# Editing a nanobody against an RNA-binding S4 domain-containing protein

Target sequence: MPETKKIKINTEYIKLDQLLKFAGLTMTGGEAKTAVASGSVMVNGAPCLLRGKKIRAGDTVSYNGVVIEVISQ

Starting nanobody (both chains numbered sequentially): QVQLQESGGGLVQAGGSLRLSCAASGSISSNDVMGWYRQAPGKQRELVAHSIEGEPPVYADSVKGRFTISRDNAKNTVYLQMNSLKPEDTAVYYCNAQRLTESGDADSYWGQGTQVTVSS

Computed backbone of the complex, before any changes:
């Protein structure tokens, strides 16, 4: 069963690896890099290997059974 | 736009080897993430290996030491050398390219897949 979180950002975007840390899905930048590289991170329902992808309000990111909905402040 | 075409799949006995090729019809940038995924019947598609120029390749744990990804940018081609094949490697293998655009979006391109069947 997926756990769902809404994450507010006060900027136009946040990079995918930064989002994983910011939302607490990973504890370190190295862990976030590894998570993206593993092919287990989904952005808007598709696997994403690009840790620099800009994530904006309205995007959905999932990893390790957790779904993040990114929203604006 | 990039179109990807896999080749080199087939039937092979356990312990054997196959080399998959993925030819790209468009230009492949050194910044593109090139990779191989596979999907066995009844299972989700899983990452096998990927390569970005200038970084070490990444492999799924189940294939480390047996599979090697390489790329030939002059030929716009990515290869997957598969050694010591096991029946559990049986799957359709898909080539994938992911490109970060200038606007920060991700473009993703998939091939049609090539079947690999490893008999015991």
């Amino acid at each position: 069963m997926p756990e769902t979180k809404k994450i507010k950002i006060n900027t136009e975007y946040i990079k995918l690896d930064q989002l994983l840390k910011f939302a607490g899905l990973t504890m370190t930048g190295g862990e976030a890099k590894t998570a993206v590289a593993s092919g287990s991170v989904m952005v808007n329902g598709a696997p994403c290997l690009l840790r620099g992808k800009k994530i904006r309000a309205g995007d959905t990111v999932s990893y390790n059974g957790v779904v993040i909905e990114v929203i604006s402040q | 736009q990039v179109q990807l075409q896999e080749s080199g799949g087939g039937l092979v006995q356990a312990g054997g080897s196959l080399r998959l090729s993925c030819a790209a019809s468009g230009s492949i940038s050194s910044n593109d993430v090139m990779g191989w995924y596979r999907q066995a019947p009844g299972k989700q598609r899983e990452l096998v290996a990927h390569s970005i120029e200038g970084e070490p390749p990444v492999y799924a744990d189940s294939v480390k030491g047996r599979f090697t990804i390489s790329r030939d940018n002059a030929k716009n081609t990515v290869y997957l050398q598969m050694n010591s094949l096991k029946p559990e490697d049986t799957a359709v293998y898909y080539c994938n390219a992911q490109r970060l655009t200038e606007s920060g979006d991700a473009d993703s391109y998939w091939g049609q897949g090539t079947q690999v069947t490893v008999s015991s």

All structures and binding effects here are computed estimates, untested by experiment.

## Step 1: glutamate 102 to arginine

Against the baseline, initially the starting nanobody, the predicted outcome for glutamate 102 to arginine was a wash. Neither side chain at this CDR3 position held a steady target contact, which may explain why reversing the charge mattered little. Framework Trp110 gained packing against target Pro47, but the baseline stood.

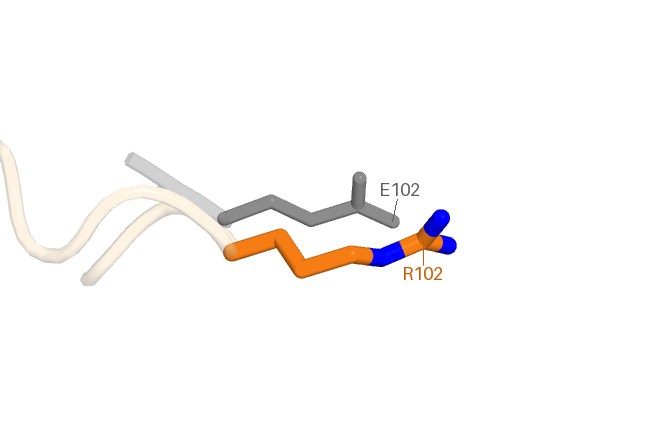
Glutamate 102 to arginine, with no target residue near enough to draw; close-ups show old side chains gray, new ones orange and target residues blue. Here and below, any dashes link polar atoms that lie close in one sampled model; the description keeps to bonds found in a majority of the models.

## Step 2: glycine 104 to leucine

Glycine 104 to leucine seemed to hurt predicted binding badly. In CDR3, Gly104 had formed a backbone-to-backbone hydrogen bond with target Lys54, whereas the variant could not be placed reliably. Glycine permits backbone shapes that other residues resist, and the loop may have needed one.

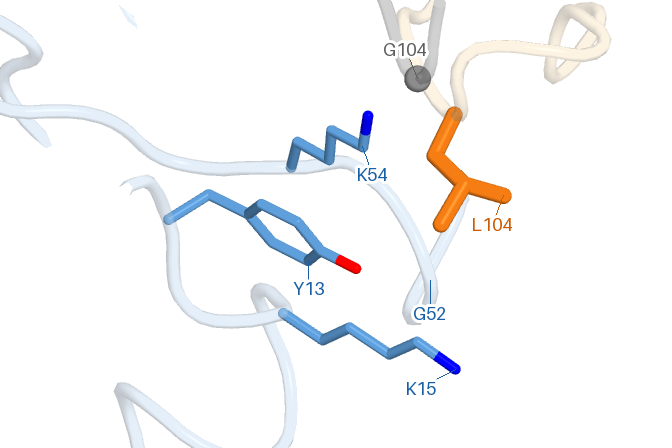
Glycine 104 to leucine, with target Tyr13, Lys15, Gly52 and Lys54.

## Step 3: arginine 99 to methionine

Changing arginine 99 to methionine was unfavorable for modeled binding. Both side chains at this CDR3 position only grazed target Leu50, so the contacts did not explain the loss.

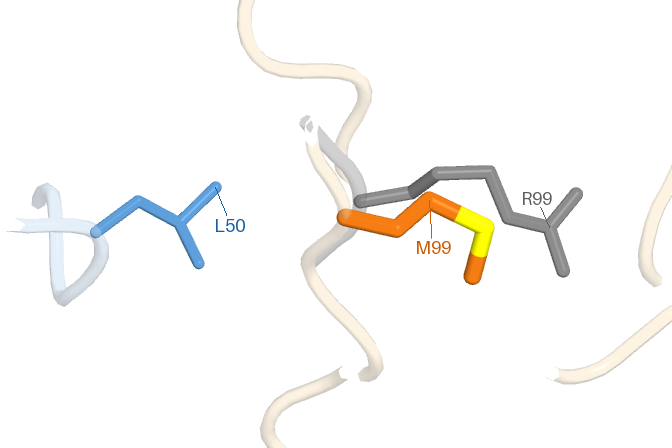
Arginine 99 to methionine, with target Leu50.

## Step 4: valine 33 to glutamate and aspartate 105 to glutamate

With valine 33 and aspartate 105 both changed to glutamate, predicted affinity worsened sharply. Val33 in CDR1 had packed against target Leu49 and Leu50, and Asp105 in CDR3 had formed a salt bridge with target Arg56. No dependable pose emerged. A charge beside two leucines was plausibly costly, but the edits were not separated.

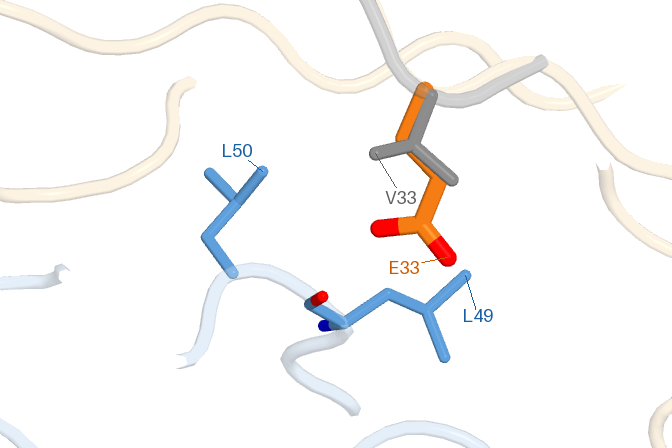
Valine 33 to glutamate, laid onto the earlier design's pose, with target Leu49 and Leu50.

## Step 5: threonine 101 to leucine and alanine 106 to valine

The variant combining threonine 101 to leucine with alanine 106 to valine looked like a better binder than the baseline in the models, and replaced it. Both positions lie in CDR3, and 101 had no steady target contact before or after. Ala106 had packed against target Lys53; valine also reached target Leu50, while the binder's Leu100 lost its packing on that lysine. Extra hydrophobic contact may have helped, though neither edit was tested alone.

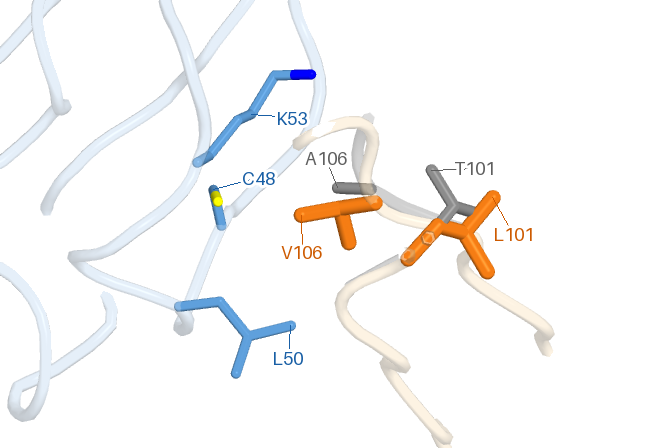
Alanine 106 to valine and threonine 101 to leucine, with target Cys48, Leu50 and Lys53.

## Step 6: glycine 104 to alanine

The computed outcome for glycine 104 to alanine was a large loss against the new baseline. Alanine packed against target Lys54 but lacked glycine's backbone hydrogen bond to it. Even a methyl group apparently did not suit this part of the loop.

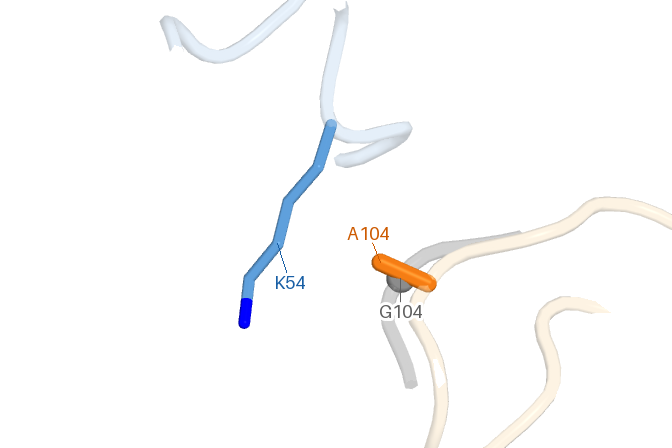
Glycine 104 to alanine, with target Lys54.

## Step 7: histidine 50 to leucine

In the models, histidine 50 to leucine appeared very harmful to binding. His50 in CDR2 had hydrogen-bonded to the backbone of target Ala37, in a helix, and packed against target Leu49. The variant had no trustworthy pose. Leucine's side chain cannot hydrogen-bond, so hydrophobic bulk alone was probably insufficient.

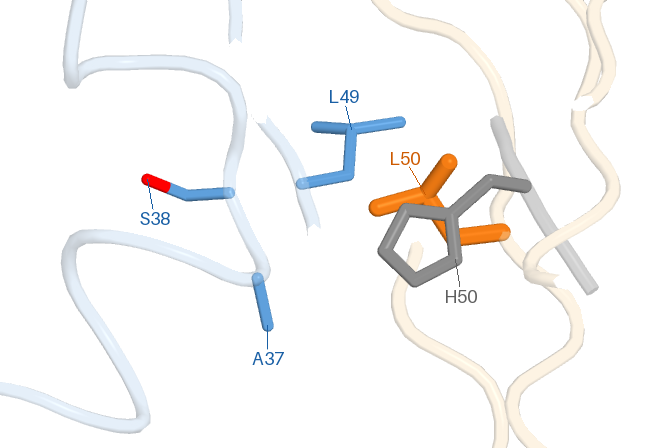
Histidine 50 to leucine, with target Ala37, Ser38 and Leu49.

## Step 8: glutamine 98 to valine and glycine 104 to lysine

Together, glutamine 98 to valine and glycine 104 to lysine were strongly unfavorable for predicted binding. Gln98 in CDR3 had hydrogen-bonded to the backbone of target Pro47 and Leu49 and packed along target Cys48, Leu49 and Leu50. Valine is shorter and lacks the amide for such bonds. The variant's placement was uncertain, and replacing Gly104, the backbone partner of target Lys54, might alone have caused the loss.

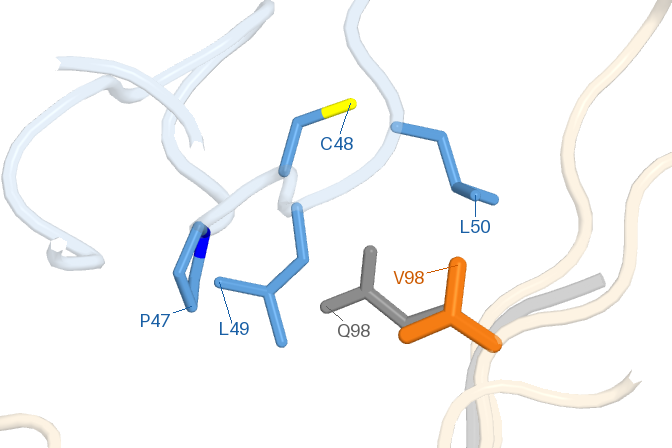
Glutamine 98 to valine, laid onto the earlier design's pose, with target Pro47, Cys48, Leu49 and Leu50.

## Step 9: glycine 104 to aspartate

After glycine 104 to aspartate, expected affinity fell steeply. An acid might seem suited to target Lys54 and Arg56, yet glycine's backbone bond gave way to an unreliable pose. Complementary charge apparently could not substitute for glycine's small size or flexibility.

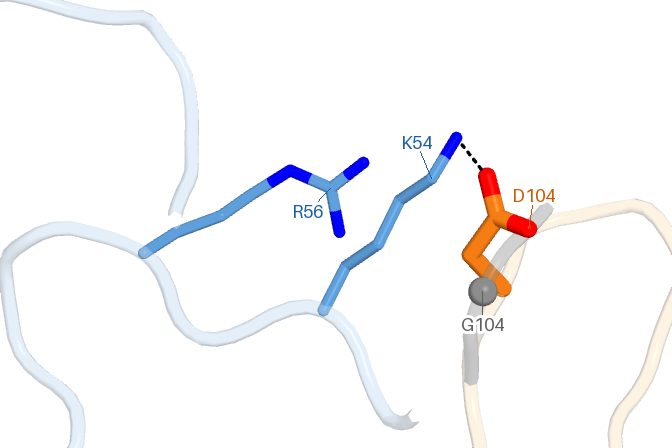
Glycine 104 to aspartate, with target Lys54 and Arg56.

## Step 10: isoleucine 52 to glutamine

The isoleucine 52 to glutamine variant was predicted to bind better than the baseline and was carried forward. Ile52 in CDR2 had no steady target contact, and glutamine only brushed target Leu50. A polar residue may have suited the interface edge, but so faint a contact left the gain largely unexplained.

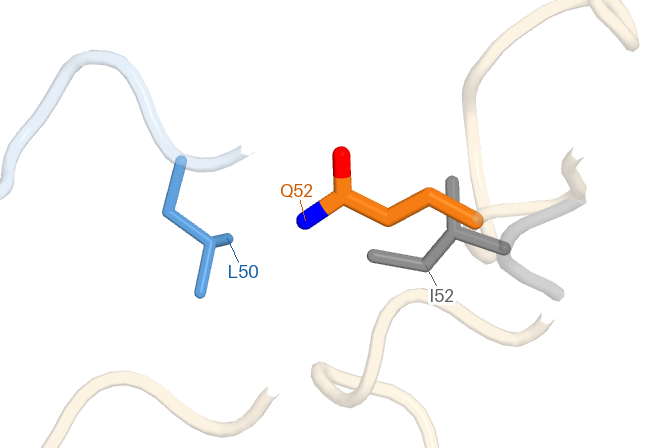
Isoleucine 52 to glutamine, with target Leu50.

## Step 11: valine 58 to isoleucine and valine 106 to alanine

Pairing valine 58 to isoleucine with valine 106 to alanine gave a predicted loss. Val58 in CDR2 had packed against target Ala37, which isoleucine scarcely touched. Ala106 kept target Lys53 but lost target Leu50, as did the binder's Val33. The binder's Leu100 regained target Lys53, while its Glu55 lost a salt bridge to target Lys33. Poorer packing at either edited site could have been responsible.

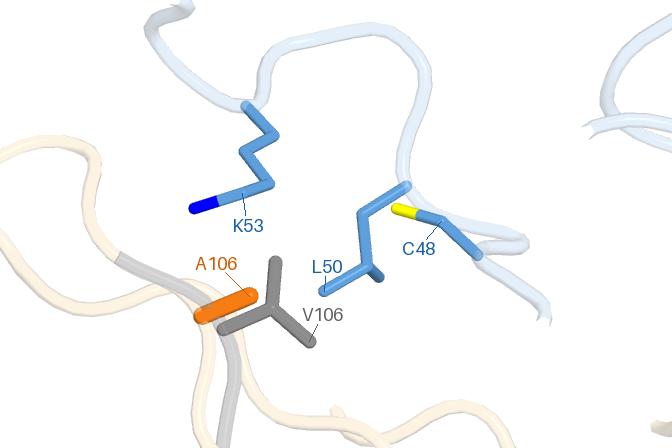
Valine 106 to alanine, with target Cys48, Leu50 and Lys53.

## Step 12: valine 58 to isoleucine and valine 106 to isoleucine

Changing both valine 58 and valine 106 to isoleucine seemed to damage modeled binding severely. Ile58 again hardly met target Ala37. Ile106 added target Cys48 to valine's contacts with target Leu50 and Lys53, and the binder's Asp105 gained a salt bridge to that lysine. Despite these additions, isoleucine fared worse at 106 than alanine had alongside the same Ile58, suggesting a limit on size.

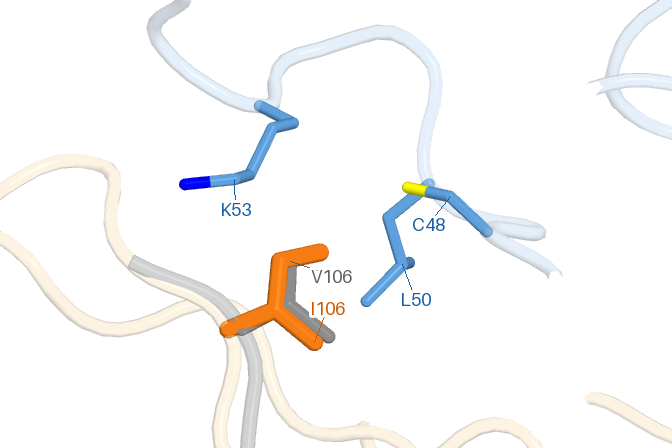
Valine 106 to isoleucine, with target Cys48, Leu50 and Lys53.

## Step 13: glycine 104 to tyrosine

The computed effect of glycine 104 to tyrosine was highly unfavorable for binding. Tyrosine kept the backbone bond to target Lys54 and also packed against it. The binder's Gln98 gained packing on target Cys48 and its Asp105 a salt bridge to target Arg56, but its Ser103 lost a backbone hydrogen bond to that arginine. Keeping the bond at 104 was therefore not enough; the loop's overall shape probably mattered too.

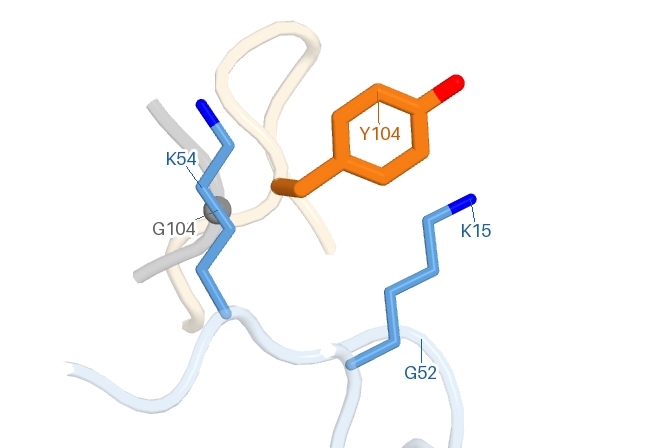
Glycine 104 to tyrosine, with target Lys15, Gly52 and Lys54.

## Step 14: serine 29 to phenylalanine

With serine 29 to phenylalanine, predicted affinity was roughly maintained. Neither residue at this CDR1 position engaged the target steadily, so the ring presumably had nothing to offer the interface. The edit was not kept.

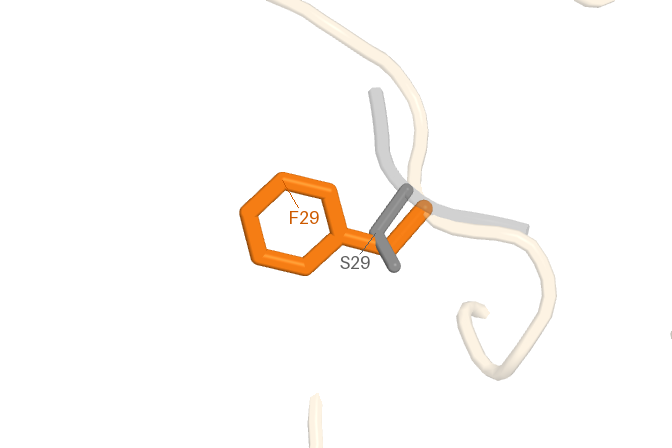
Serine 29 to phenylalanine, with no target residue near enough to draw.

## Step 15: glycine 104 to proline and aspartate 105 to arginine

The variant with glycine 104 to proline and aspartate 105 to arginine looked like a far worse binder in the models. Proline, which has no backbone NH, lost the bond to target Lys54 and only skimmed target Lys53 and Arg56. Asp105 had lightly touched target Lys53; arginine made no steady contact. Among other shifts, the binder's Ser103 lost its bond to target Arg56, and its Val33 and Val106 lost target Leu50. A stiffened loop, charge repulsion or both could have contributed.

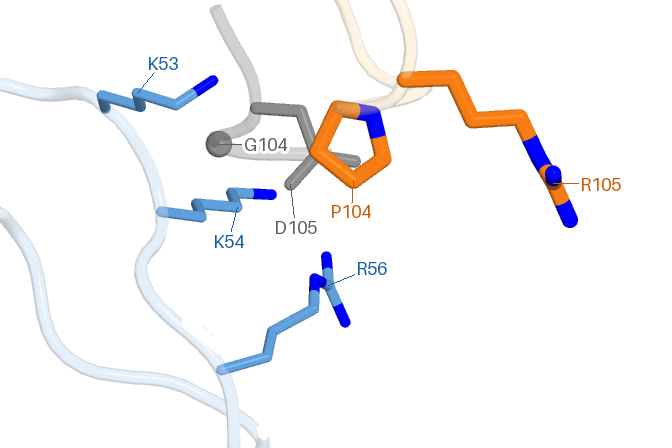
Glycine 104 to proline and aspartate 105 to arginine, with the old binder laid onto the new pose beside target Lys53, Lys54 and Arg56.

## Step 16: valine 58 to threonine and valine 106 to isoleucine

The predicted outcome for valine 58 to threonine with valine 106 to isoleucine was a heavy loss. Threonine, valine-sized but polar, barely reached target Ala37. Ile106 retained packing on target Leu50 and Lys53, and the binder's Asp105 again bridged to that lysine. Both large losses with Ile106 also involved reduced contact at 58, so the blame could not be cleanly divided.

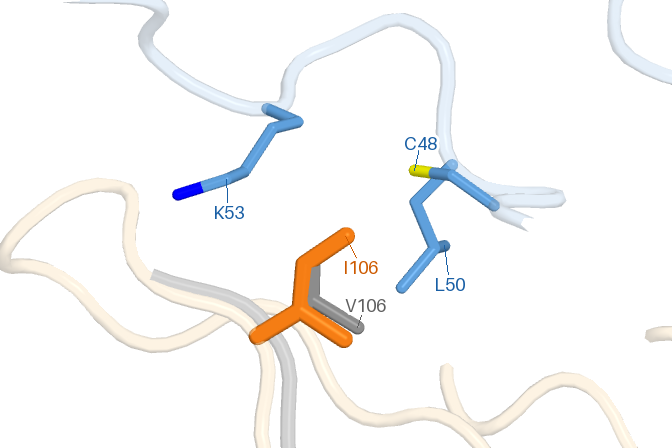
Valine 106 to isoleucine, with target Cys48, Leu50 and Lys53.

## Step 17: asparagine 31 to phenylalanine

Asparagine 31 to phenylalanine seemed to help predicted binding and became the baseline. Neither residue at this CDR1 position contacted the target steadily. However, the binder's Asp32 now packed against target Leu50, and its Gln52 hydrogen-bonded to the backbone of target Leu49. The benefit may have come indirectly, through repositioned loops.

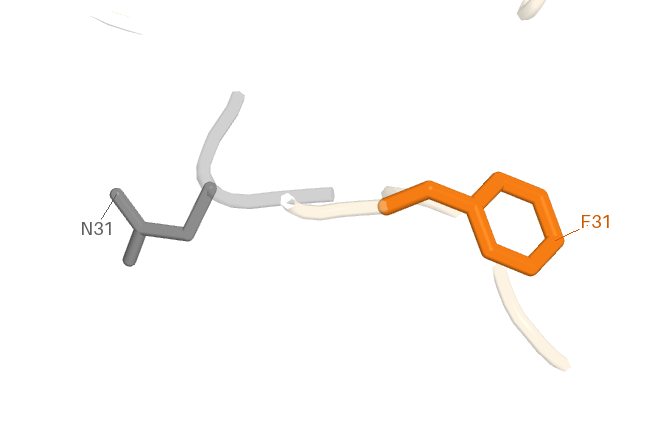
Asparagine 31 to phenylalanine, with the old binder laid onto the new pose and no target residue near enough to draw.

## The final design and the target's preferences

The best design carried asparagine 31 to phenylalanine, isoleucine 52 to glutamine, threonine 101 to leucine and alanine 106 to valine. It had a confidently modeled interface and was predicted to bind far better than the start.

Final sequence: QVQLQESGGGLVQAGGSLRLSCAASGSISSFDVMGWYRQAPGKQRELVAHSQEGEPPVYADSVKGRFTISRDNAKNTVYLQMNSLKPEDTAVYYCNAQRLLESGDVDSYWGQGTQVTVSS

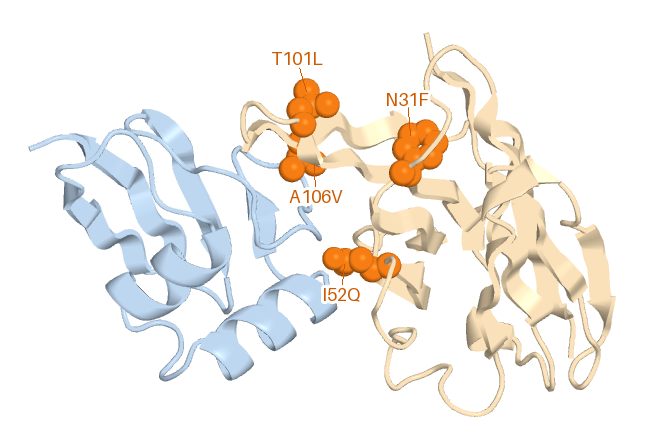
The final complex, with the target pale blue, the binder pale orange and side chains differing from the start as orange spheres.

The predictions favored polar groups that met the target's backbone: binder His50 at target Ala37, Gln98 at target Pro47 and Leu49, and Gln52 at target Leu49. Compact hydrophobic side chains supplied packing, with Val33 on target Leu49 and Leu50, Val58 on target Ala37, and Val106 on target Leu50 and Lys53. The support for Val33, Val58, Gln98 and Val106 came from paired edits and was less certain. Away from direct contact, phenylalanine was preferred to asparagine at binder position 31.

The clearest preference was for binder Gly104, paired with the backbone of target Lys54 while Ser103 bonded to target Arg56. The models argued against every replacement tried at 104, against leucine at 50 and methionine at 99, and more tentatively against a charge at 33 or anything larger than valine at 106.